The binder covers a largely nonpolar face of its target, formed by one helix, the loop that follows it and nearby strands and loops, with charged and polar groups along one side. The target is acyl-CoA dehydrogenase family member 11 from Anthozoa, possibly just one domain of it.

Target sequence: MDTSEVRAEHKFDRIALDKYLARHLRGYPSNSNENLVVRQYRHGQSNPTFYMRKGSQEFVMRKKPPGKLLRHAHQVEREFDFTEALHKVGFPVATPLHLCQDVSVVGTEFYIMEHVQV

Starting design, a helical minibinder of 86 residues: MDKIKLREFFDFVDDGDPEELKKAFIKFLKEVVEFMKRNGIPSEEIKRVYFKLYEGYDGFDSDEIRDILYSFLKNLEAYIREKERQ

Backbone model:
């Protein structure tokens, strides 16, 4: 799947995200001069999806699109719970790692999963 | 799931109308149930997981279903490719 630079309308505070992940994501490098690399996947998704790398660790973030959405369409919590249920029974899905419902971090809810190389 | 089935799912996800996406999602749930049976998961737990996943179906719109199926298919493609290399 091809990636590009983060689209202007989907930009978010990478410093806030980096600090948040250092506190909440197991395996995330916390003592690093390394920058958080973020690129955006090009196609096929209603929720913006980002490739991320810090040092040798790779992740995927899916976030709710910008703007105010009520409780339907583009809810990342439901995707995370769905994936977590599959993961618990050993179904082959990218491992869901963390759900963040604190909108102050990147502006909307998001979740993190392992990067699966395709 | 074999390569032919996976390709058919990709075709439905890319071009399927809402009704076809619902059919694809139900097929996906059946594959999950068969996976759980093959892996010895007790039938009561299978029922709980199935209904949890089915609740998602009823609460998702077409775009959410497309995103979920696309994400699943990409992960499964990677899994199958990794097994073929071994």
């Amino acid at each position: 799947m091809d990636t590009s630079e983060v689209r202007a309308e989907h930009k978010f505070d990478r410093i806030a995200l980096d600090k948040y992940l250092a506190r909440h994501l197991r395996g995330y490098p916390s003592n690093s001069n390394e920058n958080l690399v973020v690129r955006q996947y090009r196609h096929g998704q209603s929720n913006p999806t980002f490739y991320m790398r810090k040092g040798s660790q790779e992740f995927v973030m899916r976030k709710k699109p910008p703007g105010k959405l009520l409780r339907h369409a583009h809810q990342v919590e439901r995707e995370f719970d769905f994936t977590e249920a599959l993961h618990k029974v050993g179904f082959p899905v990218a491992t869901p790692l963390h759900l963040c419902q604190d909108v102050s971090v990147v502006g909307t809810e998001f979740y993190i999963m392992e990067h699966v190389q395709v | 799931m074999d390569k032919i089935k996976l390709r058919e799912f990709f075709d439905f996800v890319d071009d399927g109308d809402p009704e076809e996406l619902k059919k694809a999602f139900i097929k996906f749930l059946k594959e999950v149930v068969e996976f759980m049976k093959r892996n010895g998961i007790p039938s009561e737990e299978i029922k709980r997981v199935y209904f949890k996943l089915y609740e998602g179906y009823d609460g998702f719109d077409s775009d959410e279903i497309r995103d979920i199926l696309y994400s699943f298919l990409k992960n499964l493609e990677a899994y199958i490719r990794e097994k073929e290399r071994q």

All structures here are computer models, and every effect on binding is predicted from them, not measured. Each design makes one swap in the incumbent, the best binder so far.

Might the K74L variant be expected to bind the target more poorly? No; binding should be similar. On the binder's fourth helix, K74 rests against target V118, while leucine touches target M1 instead. One peripheral contact replaces another, and the starting design remains the incumbent.

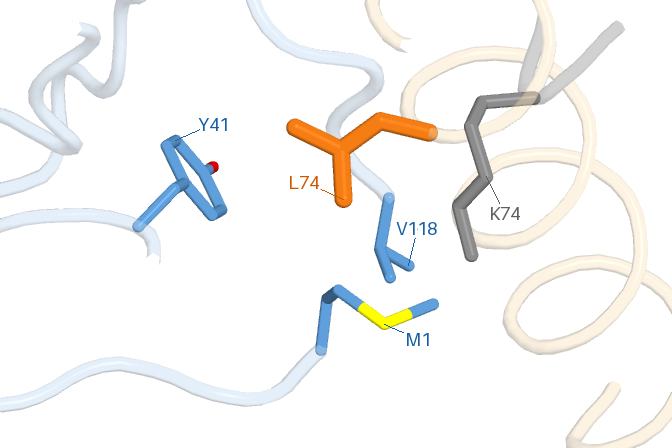
K74L near target M1, Y41 and V118, with the old side chain gray, the new one orange and target residues blue. These views use one predicted model apiece and draw its polar contacts as dashes; the text goes by what most predictions agree on, which may be fewer bonds.

Tell me if L53R compromises binding. Yes, severely, according to the prediction. L53, on the third helix, lies against target F82 and L86; with arginine, the model finds no reliable way to place the binder. Burying a charge against these nonpolar side chains is probably too costly, so leucine stays.

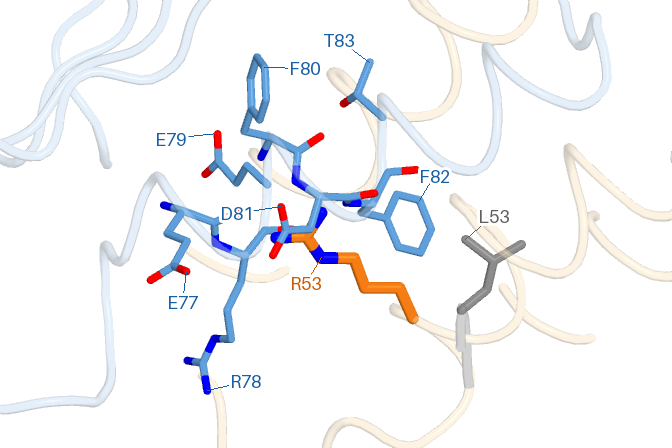
L53R laid onto the earlier design's pose, beside target residues E77 through T83.

I need a binder at least as good as the incumbent. Does F35R clear that bar? No, it is predicted to fall far short. F35, on the second helix, covers target G90 and F91 in the loop, and the variant has no dependable pose. A flexible, charged arginine is likely a poor substitute for a flat ring on this surface.

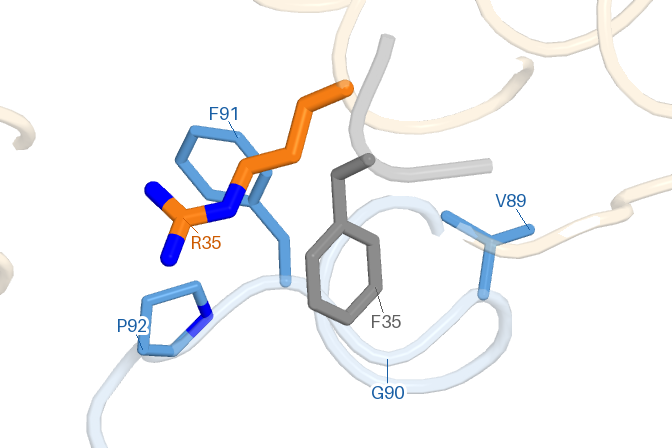
F35R with target V89, G90, F91 and P92.

Does binding get worse or better with V32S? Much worse, the prediction says. V32 sits one turn from binder F35 and fits against target L86 and F91. With serine, the binder's placement becomes uncertain. Serine is both smaller and more polar than valine, and either property could be responsible.

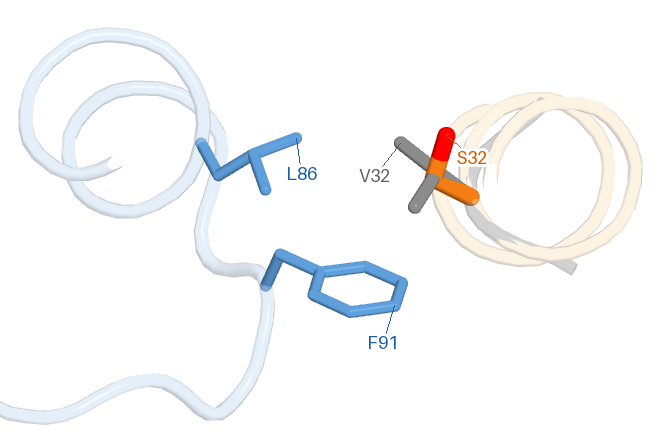
V32S with target L86 and F91.

Should we expect E77N to weaken binding? No; it should be about the same. E77, on the fourth helix, only grazes target V118, and asparagine makes no lasting contact. The negative charge seems to contribute little here, and the incumbent stands.

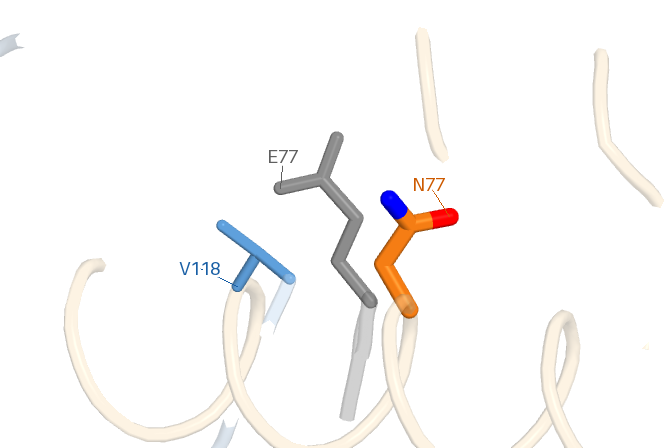
E77N near target V118.

Does M36S compromise binding? Yes, the modelled loss is large. M36 reaches from the second helix to target V89, at the end of the target's helix, and the serine variant cannot be placed with confidence. A short, polar side chain presumably leaves that valine poorly covered.

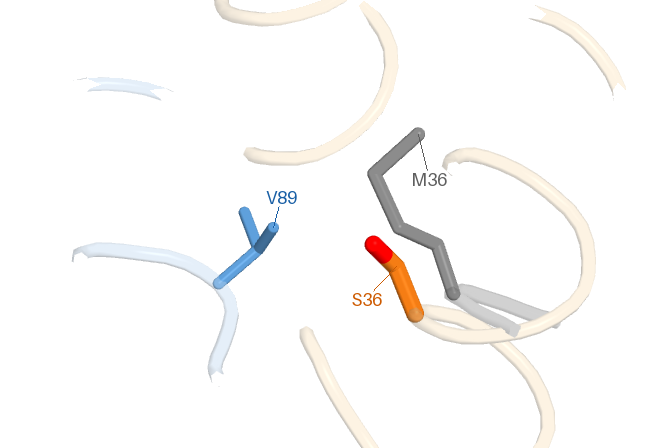
M36S with target V89.

Can F60E hold its own against the incumbent? No, it is expected to fall short. From the loop before the fourth helix, F60 leans on target R78 and F82. Glutamate could in principle pair with the arginine, but no trustworthy pose emerges. The ring's broad nonpolar contact appears to be worth more than a possible salt bridge.

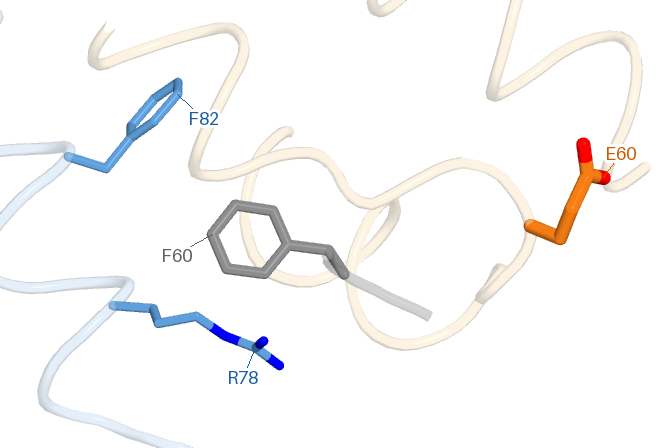
F60E laid onto the earlier design's pose, with target R78 and F82.

Is binding worse or better with I41Y? Most likely neither. I41, in the loop after the second helix, touches target V89. Tyrosine keeps that contact and adds a hydrogen bond to the same residue's backbone. The bond brings no evident gain, perhaps because water can satisfy that backbone just as well, and isoleucine is retained.

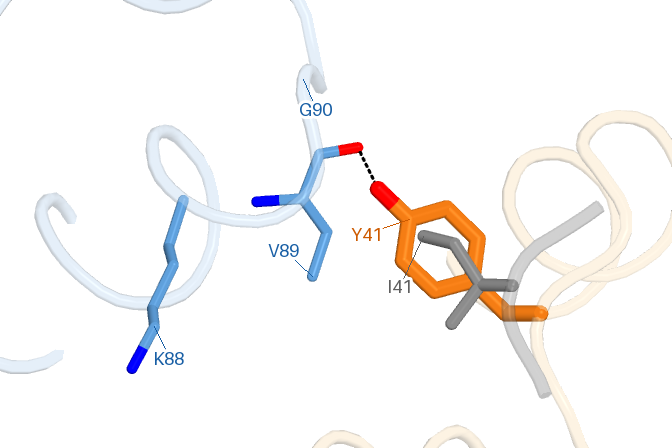
I41Y with target K88, V89 and G90.

Might V32A bind more poorly? Yes, poorer binding is expected. Alanine is nonpolar but has less bulk than valine to offer target L86 and F91, and again the pose is uncertain. The predicted loss is milder than with serine, which suggests that position 32 needs both volume and nonpolar character.

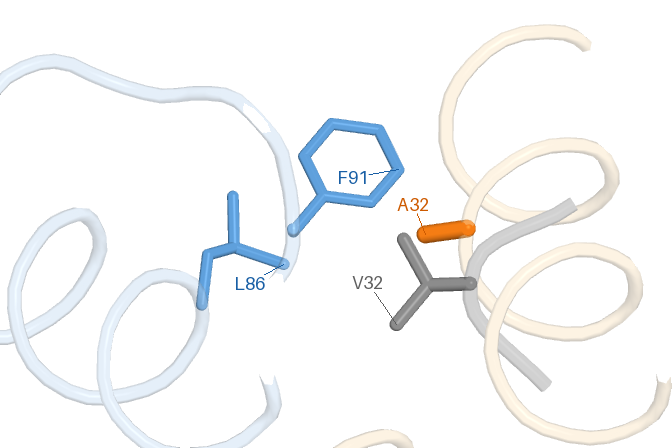
V32A with target L86 and F91.

Tell me whether D63K harms binding. It does, in the model. D63, near the start of the fourth helix, touches target S46, whereas the lysine variant has no convincing pose. A long, positive side chain may be unwelcome in a region that also holds target R62, though the contacts cannot confirm this.

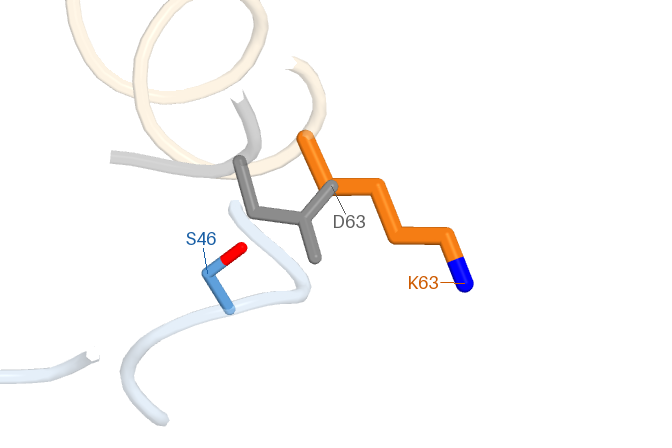
D63K with target S46.

Does I68V measure up to the incumbent? Yes, and it is predicted to surpass it by a wide margin. I68, on the fourth helix, contacts target E79 and F82; valine, one carbon smaller, keeps only E79. Elsewhere, binder L76 gains contact with target F91 and P92, binder F28 leaves target F82 and L86, and binder D67 loses its salt bridge to target R62.

The smaller side chain may let the helix settle more comfortably, although this mix of gains and losses does not by itself explain so large an effect. I68V becomes the incumbent.

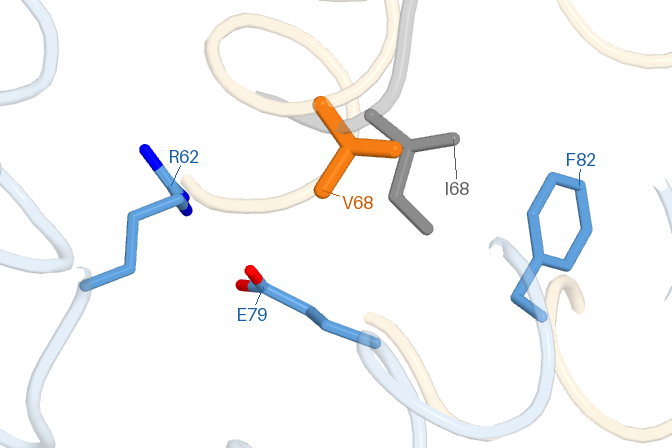
I68V with target R62, E79 and F82.

Which way does binding move with Y70R? Toward weaker, most likely. In the incumbent, Y70 on the fourth helix rests on target H43, while arginine finds no steady partner. Binder F28 regains target F82 and L86, and binder D67 touches target Q45, but binder L76 slips off target F91. Losing the ring-to-ring contact may outweigh the gains, so tyrosine stays.

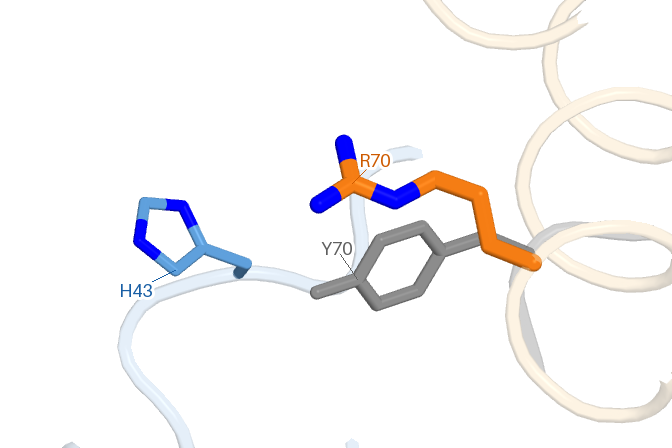
Y70R with target H43.

Would S71M be expected to bind more poorly? No; it should bind better. S71, midway along the fourth helix, has no consistent contact with the target. Methionine reaches R62 and M113 on the target's strands, and binder F28 returns to target L86. The long, flexible side chain probably fills space that serine leaves empty. The incumbent now carries I68V/S71M.

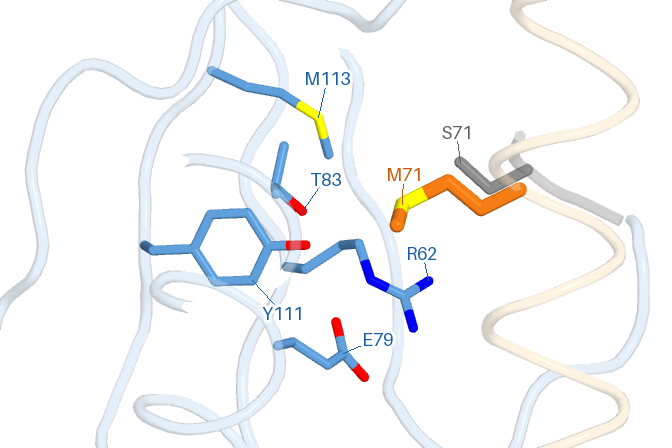
S71M with target R62, E79, T83, Y111 and M113.

Is binding compromised by N75V? No, the prediction is that it strengthens. One turn beyond binder M71, N75 only brushes target P92, V93, A94 and V116 in the incumbent. Valine sits properly against V93 and V116, although binder F28 again lets go of target L86. A compact nonpolar group seems to suit these valines better than a polar amide does. This swap is carried forward too.

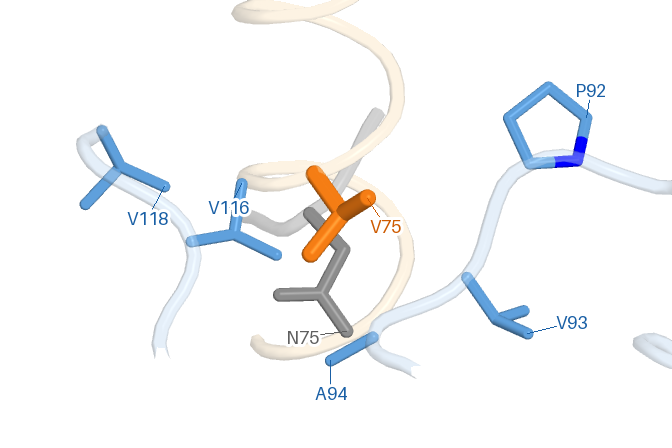
N75V with target P92, V93, A94, V116 and V118.

Is A78V at least as good as the incumbent? Yes, it is expected to match it. A78, further along the same helix, touches target V118, and valine extends the contact to V116. Extra packing at this edge of the site apparently adds little, and alanine is kept.

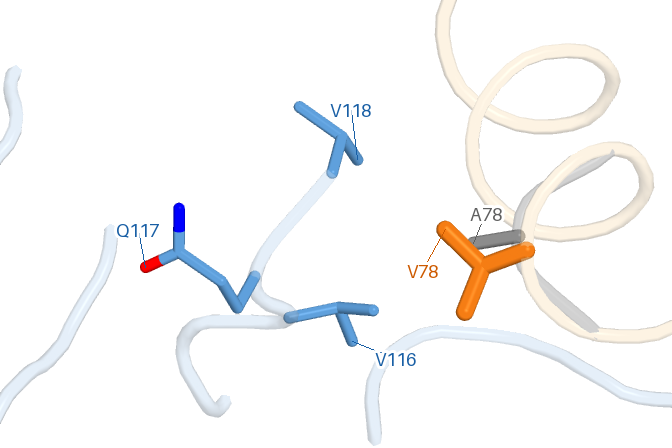
A78V with target V116, Q117 and V118.

Can you tell me whether binding gets worse or better with Y79W? Far worse, by prediction. Y79, late in the fourth helix, rests on target P92. With tryptophan the binder adopts a different pose, in which the new ring has no stable contact with the target. The larger ring may not fit the original arrangement, so tyrosine remains.

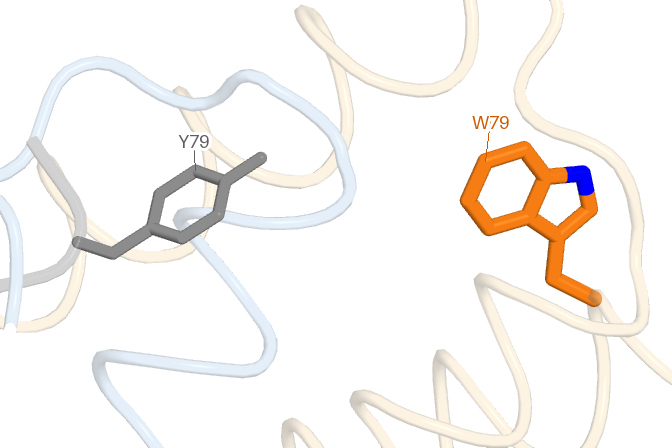
Y79W with the old binder laid onto the new pose and no target residue close enough to be drawn.

Might E20T bind more poorly? No; similar binding is expected. Position 20, on the second helix, makes no steady contact with the target as either glutamate or threonine. That probably explains why removing its charge matters so little, and the incumbent is unchanged.

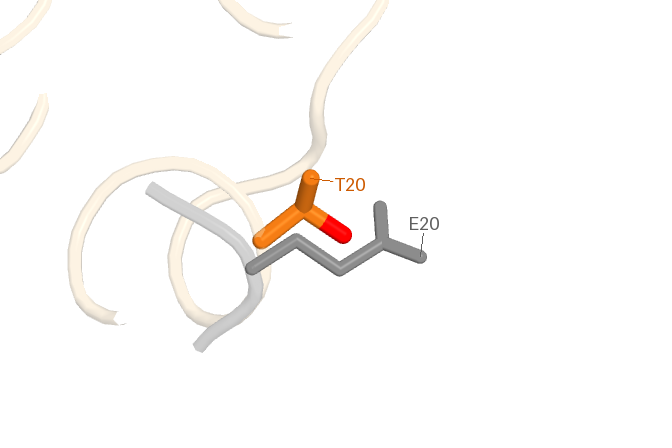
E20T, with no target residue close enough to be drawn.

Does D63A compromise binding? No, predicted binding is intact. In the incumbent, D63 just skims target S46, while alanine lies against both Q45 and S46. The acid therefore seems dispensable, and the earlier loss with lysine more likely reflects its length or positive charge, though that swap was made in the starting design. Aspartate stays.

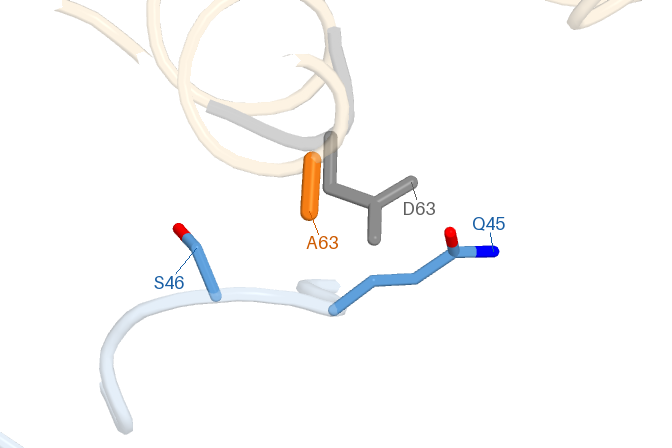
D63A with target Q45 and S46.

The best design overall carries I68V/S71M/N75V, all on the fourth helix. It has a confidently modelled interface and is predicted to bind far better than the starting design.

Final sequence: MDKIKLREFFDFVDDGDPEELKKAFIKFLKEVVEFMKRNGIPSEEIKRVYFKLYEGYDGFDSDEIRDVLYMFLKVLEAYIREKERQ

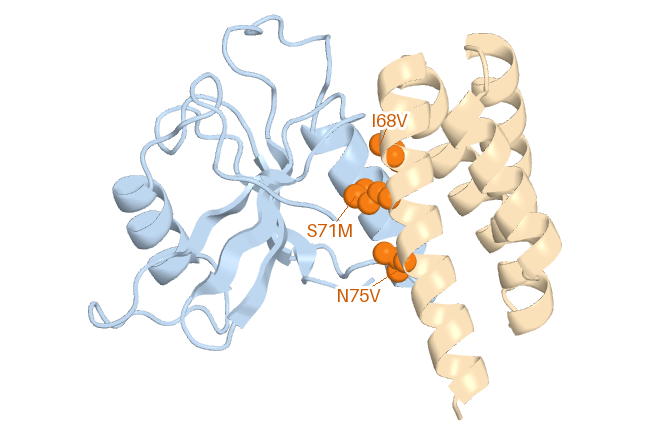
The whole final complex, with the target pale blue, the binder pale orange and the side chains that differ from the start as orange spheres.

What does this target want from a binder? The predictions favor, above all, nonpolar cover for target F82, L86, V89 and F91. Binder L53, V32, M36 and F35 supply it, and each tested move to a charged or smaller side chain at these positions lowers predicted binding. Binder F25, F28, L29 and F72 touch the same patch, though they are untested. Around it, the predictions favor phenylalanine at binder position 60 against target R78 and F82, and tyrosine over arginine at 70.

Along the fourth helix, they favor side chains sized to the available space: valine at 68 beside target E79, methionine at 71 reaching target R62 and M113, valine at 75 against target V93 and V116, and tyrosine at 79 on target P92. Binder D67, also untested, anchors the polar side in the final model through hydrogen bonds to target S46 and a salt bridge to target R62.

The predictions argue against charges or undersized side chains on the nonpolar patch, lysine at binder position 63 and tryptophan at 79. Binder positions 20, 41, 74, 77 and 78 tolerate the swaps tried, but an added contact at the rim brings no predicted gain on its own.